# Designing a minibinder against Ap4A hydrolase

This site on diadenosine tetraphosphate (Ap4A) hydrolase from Betaproteobacteria poses a mixed chemical problem. Acidic side chains, hydrophobic patches and exposed loop backbone lie close together, and a binder must compensate for the water it displaces from the polar groups.

Target sequence: MNLNDCPLCLTDGGHCLYRGEHLRVIAPQEEEFPGLIRVIWHQHIAEMTDLLPAQRSQIMMTVCIVEDIVRKVMQPDKINLAALGNFVPHLHWHIIPRWHNDPYFPHPIWGVKQREVTLVQQEWRKDQEKQLMAILEQHFLAHPV

Starting 73-residue minibinder: MIIFQARINQYGNLFAVASFLDSGDVHTELFFNGKLVYEERRRLTPAERALNDAERARLARSLAHRVYRRYIQ

A model of the two together, with the target as the first chain:
């Protein structure tokens, strides 16, 4: 492990919506996956069980808060939660809204692309992502974790 | 060898380079602090081989997001 080699130590990992004492909530604004949000632990810690029990609860509570808001704003068919980190072993959770017609469904977003989405669907979801980001910022300003 | 190449900046010290080859392959490399950290190579579809340079630039941005996404998993 080395701070100079980890992009999540050296950068926020995208547009920062909330910066708490131990973790941050990030919108990477990925073109194909509007509404994807990451919750990233500040320190370079690889595994959930490297955290103290209270810290595990803190990050998972944050993930669930983000999921609730993403569901409301993005209206997905399903949410995927994942923390893999095989290339970047710095604890981060993905909260990923999924639609039956998204480019990869039913495969994970790291899998085989299945289809293209229409311009109208993509534009609507990108517009909703802007609202999601504002709502997430507002939520955590009022209710820090 | 390379018939079109694009550099796509990502976040801070991350950038990708997409190289379209005369073989019909595209090679997408992701760099962090100047070091290659992830890469993919695939065969372009017949439709993708027919793209003009403006369309290749759009595809390059999509390929850059894909390699970043797979790296940050």
């Amino acid at each position: 492990m080395n701070l100079n080699d980890c992009p999540l130590c050296l950068t926020d990992g995208g547009h920062c919506l909330y910066r708490g004492e131990h973790l941050r909530v990030i919108a990477p604004q990925e073109e194909e996956f509007p509404g994807l949000i990451r919750v990233i632990w500040h320190q370079h810690i690889a595994e959930m069980t490297d955290l103290l029990p209270a810290q595990r609860s803190q990050i998972m509570m944050t993930v669930c808060i983000v999921e609730d808001i993403v569901r409301k704003v993005m209206q997905p068919d399903k949410i995927n939660l994942a923390a893999l980190g095989n290339f970047v072993p710095h604890l981060h959770w993905h909260i990923i809204p999924r639609w039956h017609n998204d480019p990869y469904f039913p495969h994970p977003i790291w899998g085989v692309k299945q289809r293209e989405v229409t311009l109208v669907q993509q534009e609507w979801r990108k517009d909703q992502e802007k609202q999601l980001m504002a709502i997430l910022e507002q939520h955590f300003l009022a209710h820090p974790v | 060898m390379i018939i079109f190449q694009a550099r796509i900046n990502q976040y801070g010290n991350l950038f990708a380079v997409a190289s379209f080859l005369d073989s019909g392959d595209v090679h997408t490399e992701l760099f962090f602090n100047g070091k290659l950290v992830y890469e993919e190579r695939r065969r372009l579809t017949p439709a993708e081989r027919a793209l003009n340079d403006a369309e290749r630039a759009r595809l390059a941005r999509s390929l850059a997001h894909r390699v970043y996404r797979r790296y940050i998993q």

All structures and binding outcomes here are computed predictions, not measurements. Each trial modifies the best design so far, called the reference, and every replacement is in the binder.

1. Problem: Would Leu14→Ala, Arg69→Lys and Ile72→Leu leave binding unaffected? Solution: No, predicted binding drops. On the binder's second helix, Arg69 forms salt bridges with target Glu30 and Glu32, while lysine keeps only the bridge to Glu32. Leu72 trades target Leu8 and Arg38 for Val88, and Ala14 loses a glancing contact with target Pro7. The missing bridge is a plausible cost, but no replacement is isolated.

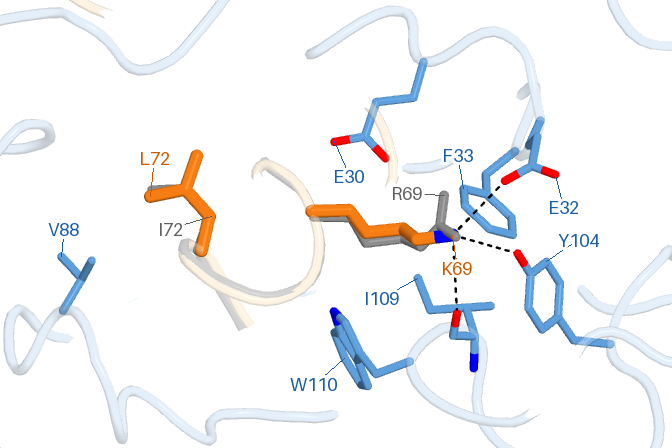
Arg69→Lys and Ile72→Leu, with old side chains gray, new ones orange, and target residues including Glu30, Glu32 and Val88 blue. Dashes in these pictures mark polar contacts in a single prediction; some don't hold up in repeat predictions, and the text doesn't count them.

2. Problem: Arg69→Leu, Arg70→Gln and Tyr71→Arg: keep, cut or indifferent? Solution: Cut; predicted binding is far worse, and the binder cannot be placed reliably. In the reference, Arg70 hydrogen-bonds to the backbone of target Trp110 and Gly111, and Tyr71 rests against target Pro7, Phe87 and Val88. Removing the arginines while putting charge on that hydrophobic patch probably mismatches both surfaces.

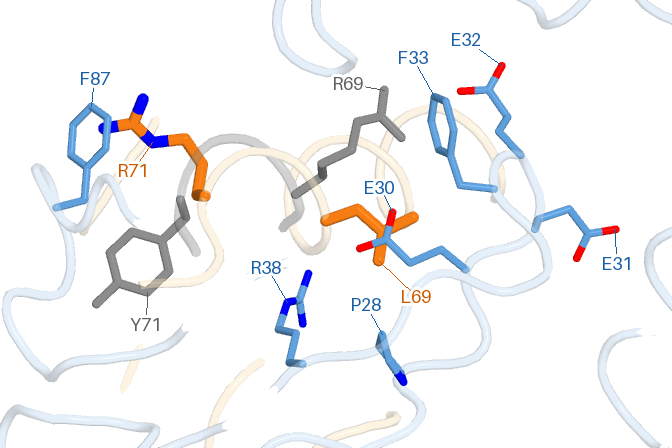
Arg69→Leu and Tyr71→Arg laid onto the reference pose, near target Glu30, Glu32 and Phe87.

3. Problem: Does Tyr71→Leu improve recognition of the target? Solution: No, modelled recognition worsens. Leucine retains target Val88 but loses Pro7 and Phe87, and the binder's Arg70 slips off target Trp110. Hydrophobicity alone seems insufficient here, where a broad ring can span more of the patch.

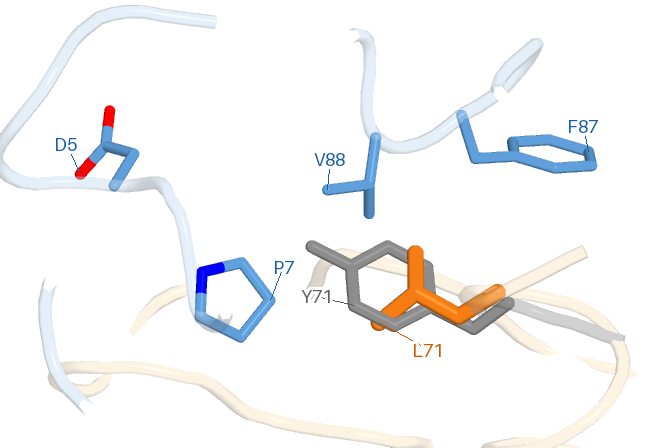
Tyr71→Leu beside target Pro7, Phe87 and Val88.

4. Problem: Is Ser62→Arg a gain, a loss or a wash? Solution: A predicted wash, so serine stays. This second-helix position has no lasting target contact to lose. Arginine brings a like charge near target Lys113, apparently at little cost.

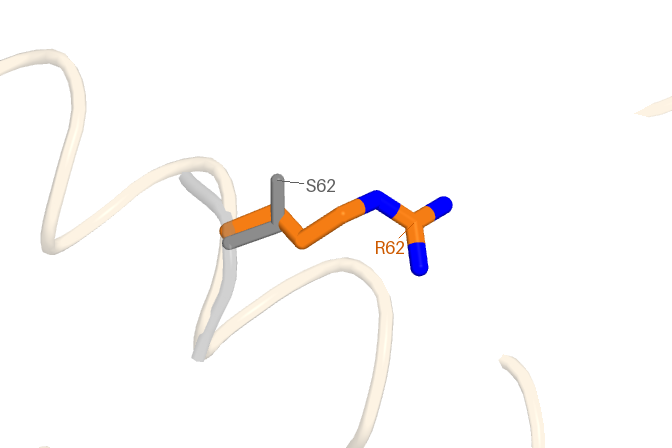
Ser62→Arg, with no target residue close enough to draw.

5. Problem: Would Tyr11→Asn, Arg66→Gln and Tyr68→Arg leave binding unchanged? Solution: No, predicted binding rises, and this becomes the reference. On the first strand, position 11 gives up target Gly14 and Pro28, while the binder's Gln10 and Asn13 settle against target Thr11. Gln66 preserves the hydrogen bond to target Tyr104, and Arg68 finds no steady partner. The new strand contacts may help, but credit belongs to the set.

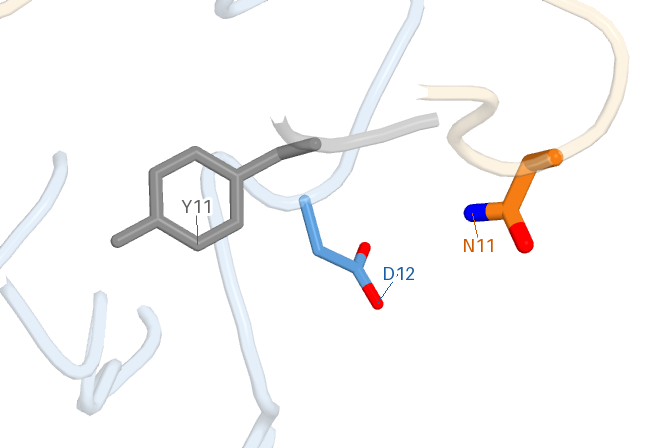
Tyr11→Asn near target Asp12, with the old binder laid onto the new pose.

6. Problem: What is the call on Arg69→His, Tyr71→Phe and Ile72→Leu? Solution: Indifferent; computed binding is flat, and the reference stands. His69 gives up the salt bridges but hydrogen-bonds to target Glu30 and Trp110. Phe71 holds target Phe87 and Val88 and adds Met1 and Pro7, while Leu72 leaves target Arg38. Gains and losses may cancel.

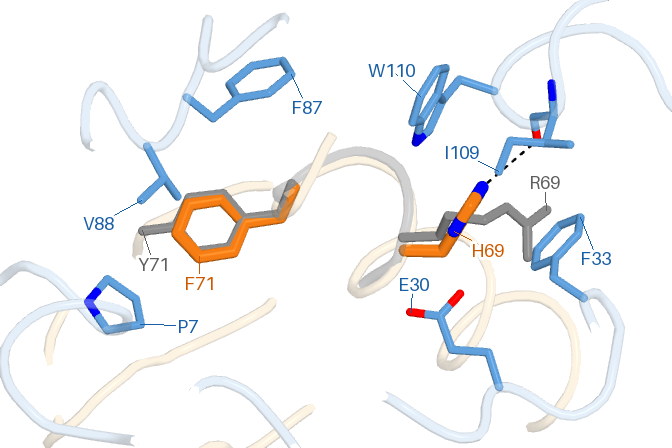
Arg69→His and Tyr71→Phe among target Glu30, Phe87, Val88 and Trp110.

7. Problem: Do Gln66→Ile, Tyr71→Met and Ile72→Glu improve recognition? Solution: No, predicted recognition is far worse, with no dependable binding arrangement. Isoleucine's side chain cannot hydrogen-bond to target Tyr104, methionine lacks the ring at 71, and glutamate puts charge where a hydrocarbon chain meets target Arg38. Any of these could contribute.

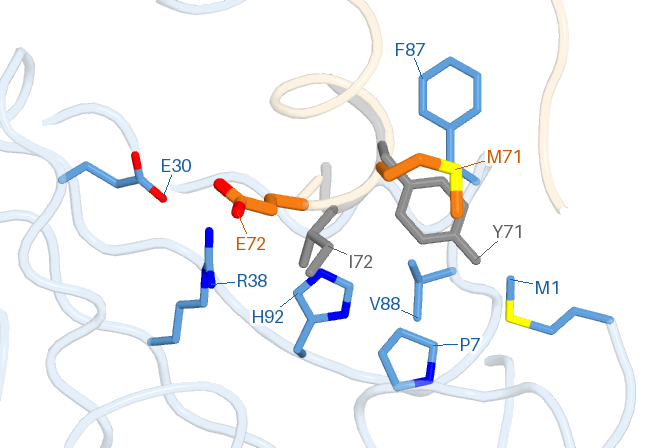
Ile72→Glu and Tyr71→Met with target Arg38, Phe87, Val88 and His92.

8. Problem: Phe15→Trp, Phe32→Leu and Gln73→Phe: gain, loss or wash? Solution: A large predicted loss. Trp15 loses target Pro7, whereas Leu32 keeps its predecessor's contacts. At the binder's tip, Phe73 retains backbone hydrogen bonds to target Leu84 and Gly85, but leaves Asn86 and Phe87 for Ala82, Ile96 and Ile109. New hydrophobic contacts do not rescue this combination.

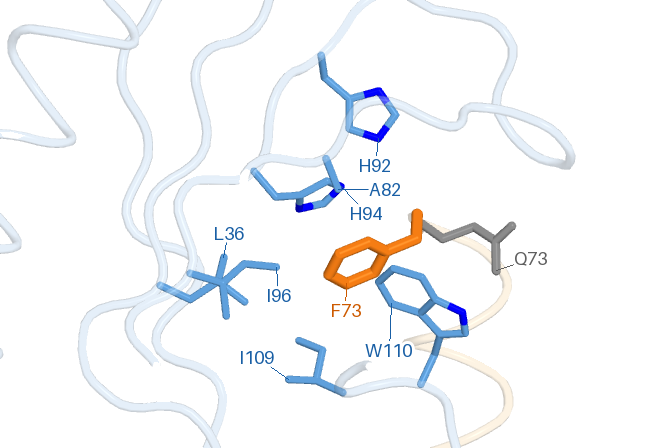
Gln73→Phe among target Ala82, His94, Ile96, Ile109 and Trp110.

9. Problem: Is binding unaffected by Gln66→Glu, Arg69→His and Arg70→Trp? Solution: No, predicted binding falls sharply. Glu66 sits near the similarly charged target Glu32, His69 forms no salt bridges, and Trp70 loses the hydrogen bonds to target Trp110 and Gly111. Since His69 is tolerated in trial 6, suspicion leans toward the other replacements, although its neighbours differ there.

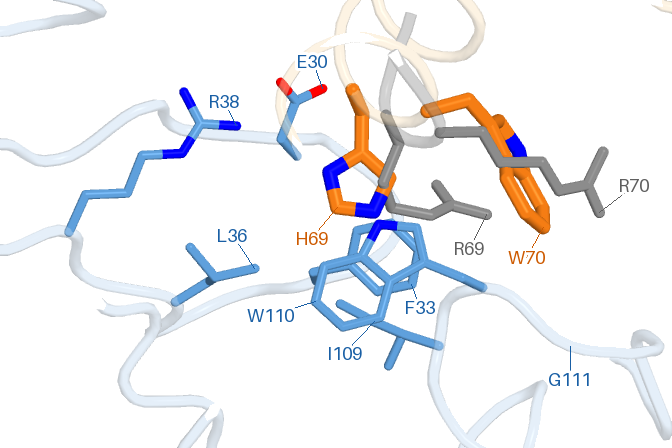
Arg69→His and Arg70→Trp near target Glu30, Trp110 and Gly111.

10. Problem: Keep, cut or indifferent for Lys35→Arg, Arg69→Lys and Arg70→Lys? Solution: Cut; modelled binding is much worse despite unchanged charge. Arg35 maintains the salt bridge to target Asp5, but Lys69 loses target Glu30, and Lys70 loses the backbone of target Trp110 and Gly111. Arginine's flat guanidinium group donates hydrogen bonds across a wider span, which lysine probably cannot reproduce.

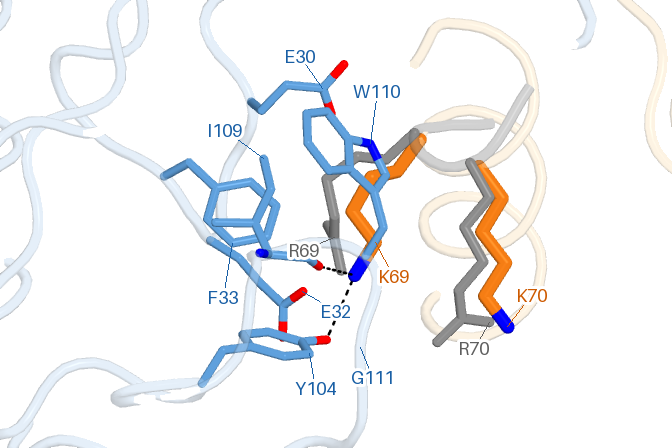
Arg69→Lys and Arg70→Lys with target Glu30, Glu32, Trp110 and Gly111.

11. Problem: Does Ile72→Phe confer better recognition? Solution: Yes, predicted recognition improves, and Phe72 joins the reference. Where isoleucine leans on target Arg38, the ring reaches Pro7, Leu8 and Val88, and the residue's backbone hydrogen-bonds to target His92 and His94. The larger side chain seems to fill this hydrophobic space and seat the helix end better.

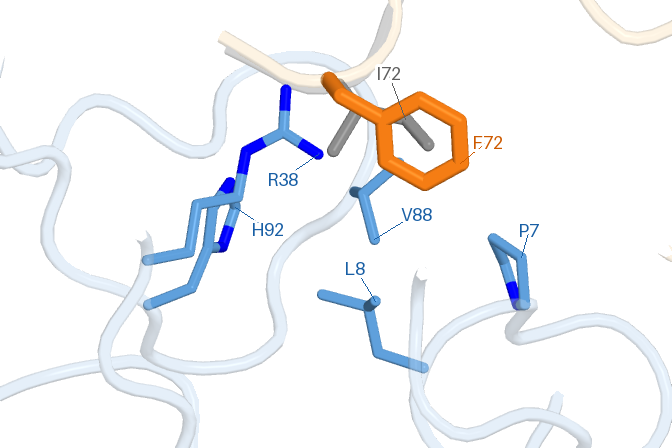
Ile72→Phe among target Pro7, Leu8, Arg38, Val88 and His92.

12. Problem: A quick check on Phe32→Arg: gain, loss or wash? Solution: A predicted loss. From the binder's third strand, Phe32 covers target Pro7, Leu10 and Thr11, while arginine holds only Pro7. A flexible, charged side chain appears poorly suited to this largely nonpolar surface.

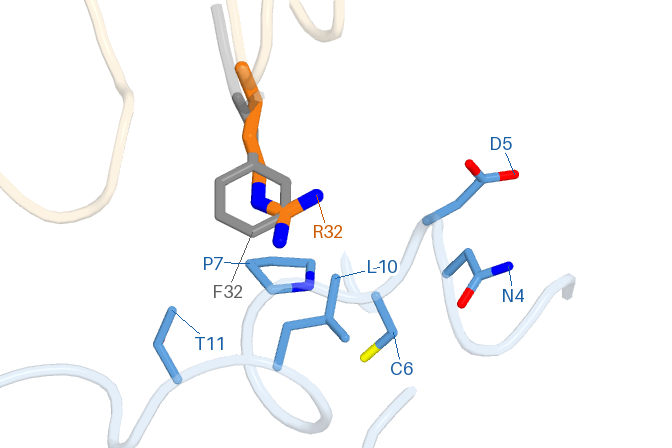
Phe32→Arg beside target Pro7, Leu10 and Thr11.

13. Problem: Would Asn11→Phe leave binding unaffected? Solution: Yes, predicted binding is essentially unchanged, so it is not adopted here. Asparagine only grazes target Pro28, whereas the ring lies across Thr11, Gly13 and Gly14. Other contacts also form, but the binder's Arg70 stops packing against target Trp110, possibly offsetting them.

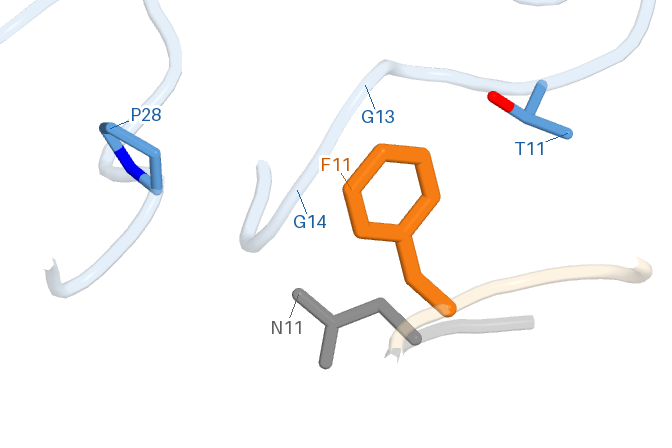
Asn11→Phe near target Thr11, Gly13, Gly14 and Pro28.

14. Problem: What is the call on Tyr38→Ile, Arg70→Val and Gln73→Pro? Solution: Cut; predicted binding worsens greatly, and no trustworthy placement emerges. The replacements remove a ring that meets target Phe87 and the arginine that engages target Trp110 and Gly111. Proline also lacks a backbone NH, which could disrupt pairing with target Leu84 and Gly85.

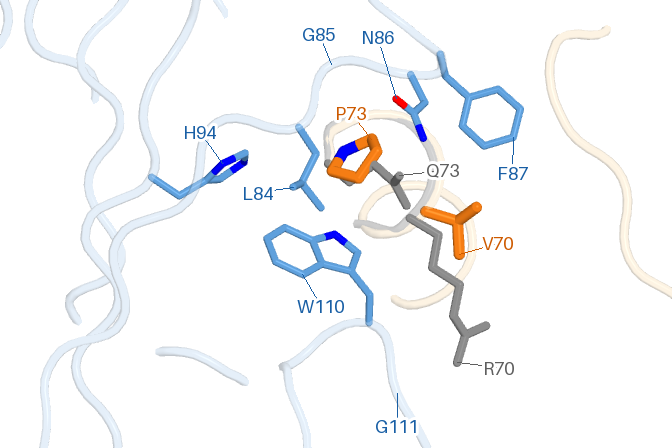
Gln73→Pro and Arg70→Val with target Leu84, Gly85, Trp110 and Gly111.

15. Problem: Do His65→Arg, Gln66→His and Tyr71→Val improve recognition? Solution: No, computed recognition is far poorer. Positions 65 and 66 make marginal contact at most, before or after. Val71 loses target Pro7 and only brushes Phe87 and Val88, while the binder's Arg69 and Arg70 lose hydrogen bonds to target Ile109 and Gly111, respectively. Trial 3 makes the missing ring a likely contributor.

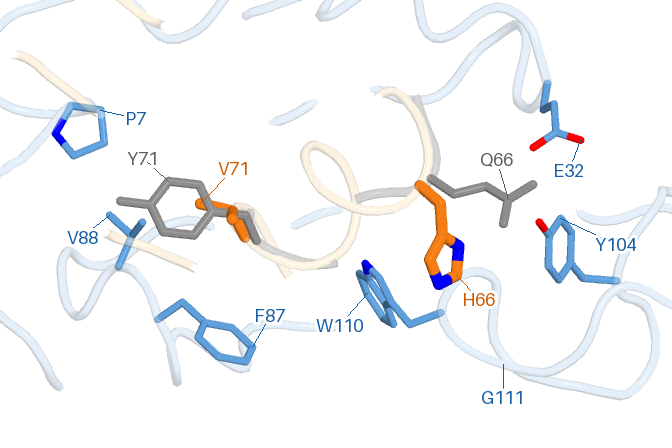
Tyr71→Val and Gln66→His near target Phe87, Val88 and Tyr104.

16. Problem: Gln10→Phe, Asn11→Phe and His65→Phe: gain, loss or wash? Solution: A predicted gain, and all three enter the reference. Phe11 again covers target Thr11, Gly13 and Gly14, while Phe10 has no stable partner. Phe65 firms up a faint contact with target Glu31, which the binder's Arg61 now also meets. Given trial 13, the gain seems to need more than Phe11 alone.

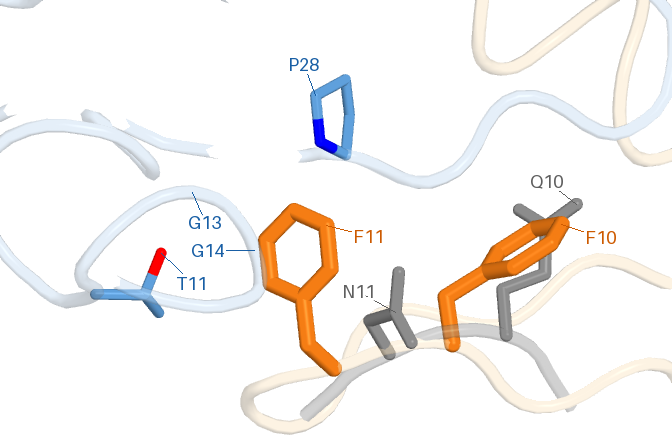
Asn11→Phe and Gln10→Phe with target Thr11, Gly13, Gly14 and Pro28.

17. Problem: Is it true that Phe11→Ser leaves binding unaffected? Solution: Yes, predicted binding is about the same, and the reference keeps Phe11. Serine abandons target Thr11, Gly13 and Gly14, and the binder's Arg61 no longer lies against target Glu31. That packing appears dispensable.

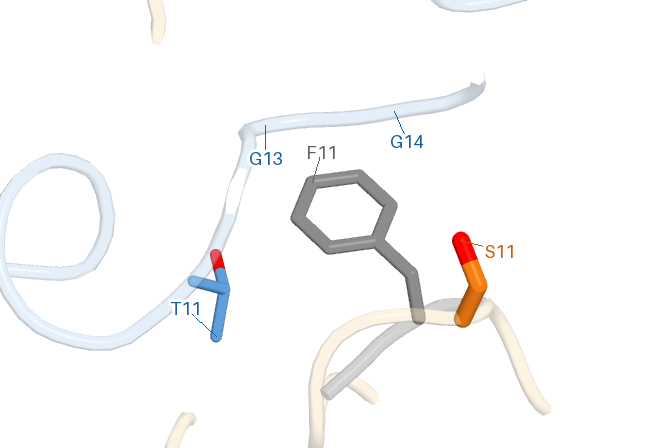
Phe11→Ser beside target Thr11, Gly13 and Gly14.

18. Problem: Arg70→Val, Tyr71→Ile and Phe72→Thr: keep, cut or indifferent? Solution: Cut; expected binding drops steeply. Val70 loses target Trp110 and Gly111, and Ile71 loses target Val88. Thr72 hydrogen-bonds to target Arg38 but vacates Pro7, Leu8 and Val88. These short, beta-branched residues probably lack the reach, and they generally suit helices less well.

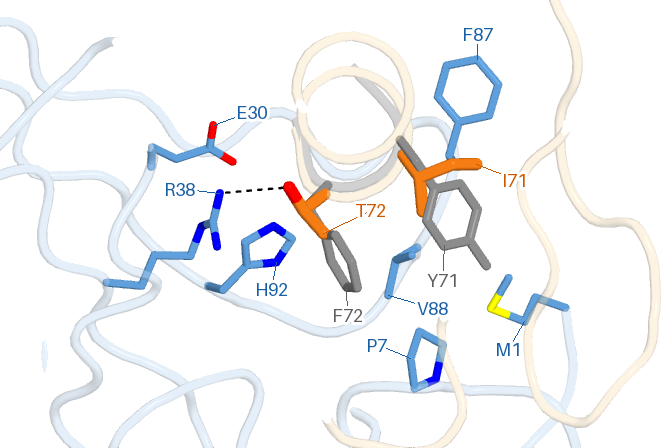
Phe72→Thr and Tyr71→Ile among target Pro7, Arg38, Phe87 and Val88.

19. Problem: Does Phe11→Asn improve recognition? Solution: No, predicted recognition worsens, so Phe11 stays. Contact with target Thr11, Gly13 and Gly14 disappears, as does packing between binder Arg61 and target Glu31. Serine loses the same contacts without a clear penalty, so they do not explain this result.

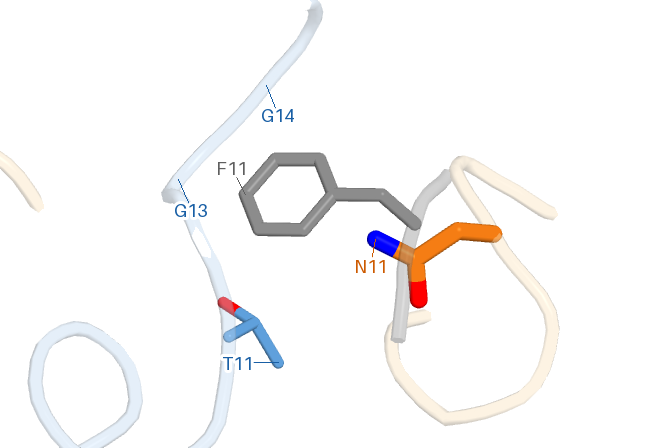
Phe11→Asn beside target Thr11, Gly13 and Gly14.

The best design comes from trial 16 and is predicted to bind far better than the start, with a confidently modelled interface. It carries Gln10→Phe, Tyr11→Phe, His65→Phe, Arg66→Gln, Tyr68→Arg and Ile72→Phe.

Final sequence: MIIFQARINFFGNLFAVASFLDSGDVHTELFFNGKLVYEERRRLTPAERALNDAERARLARSLAFQVRRRYFQ

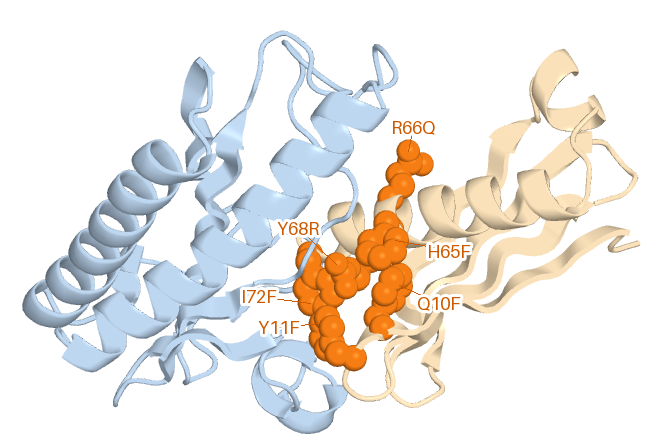
The final complex, with the target pale blue, the binder pale orange, and side chains that differ from the start as orange spheres.

The predictions favor an interface carried by binder positions 69 to 73. Arginine at 69 pairs with target Glu30 and Glu32, though histidine is tolerated in one combination, and arginine at 70 engages the backbone of target Trp110 and Gly111. Aromatic rings at 71 and 72 suit the hydrophobic surface of target Pro7, Leu8, Phe87 and Val88. Glutamine at 73 pairs its backbone with target Leu84 and Gly85.

Around that core, the predictions favor a hydrophobic side chain at binder position 32 and phenylalanines at 10, 11 and 65 as a set, with serine about as good at 11. They disfavor leucine at 71, arginine at 32 and, in the final design, asparagine at 11. On the less direct evidence of combined replacements, they also argue against lysine at 69 or 70, short branched residues at 70 to 72, acids at 66 or 72, and proline or phenylalanine at 73.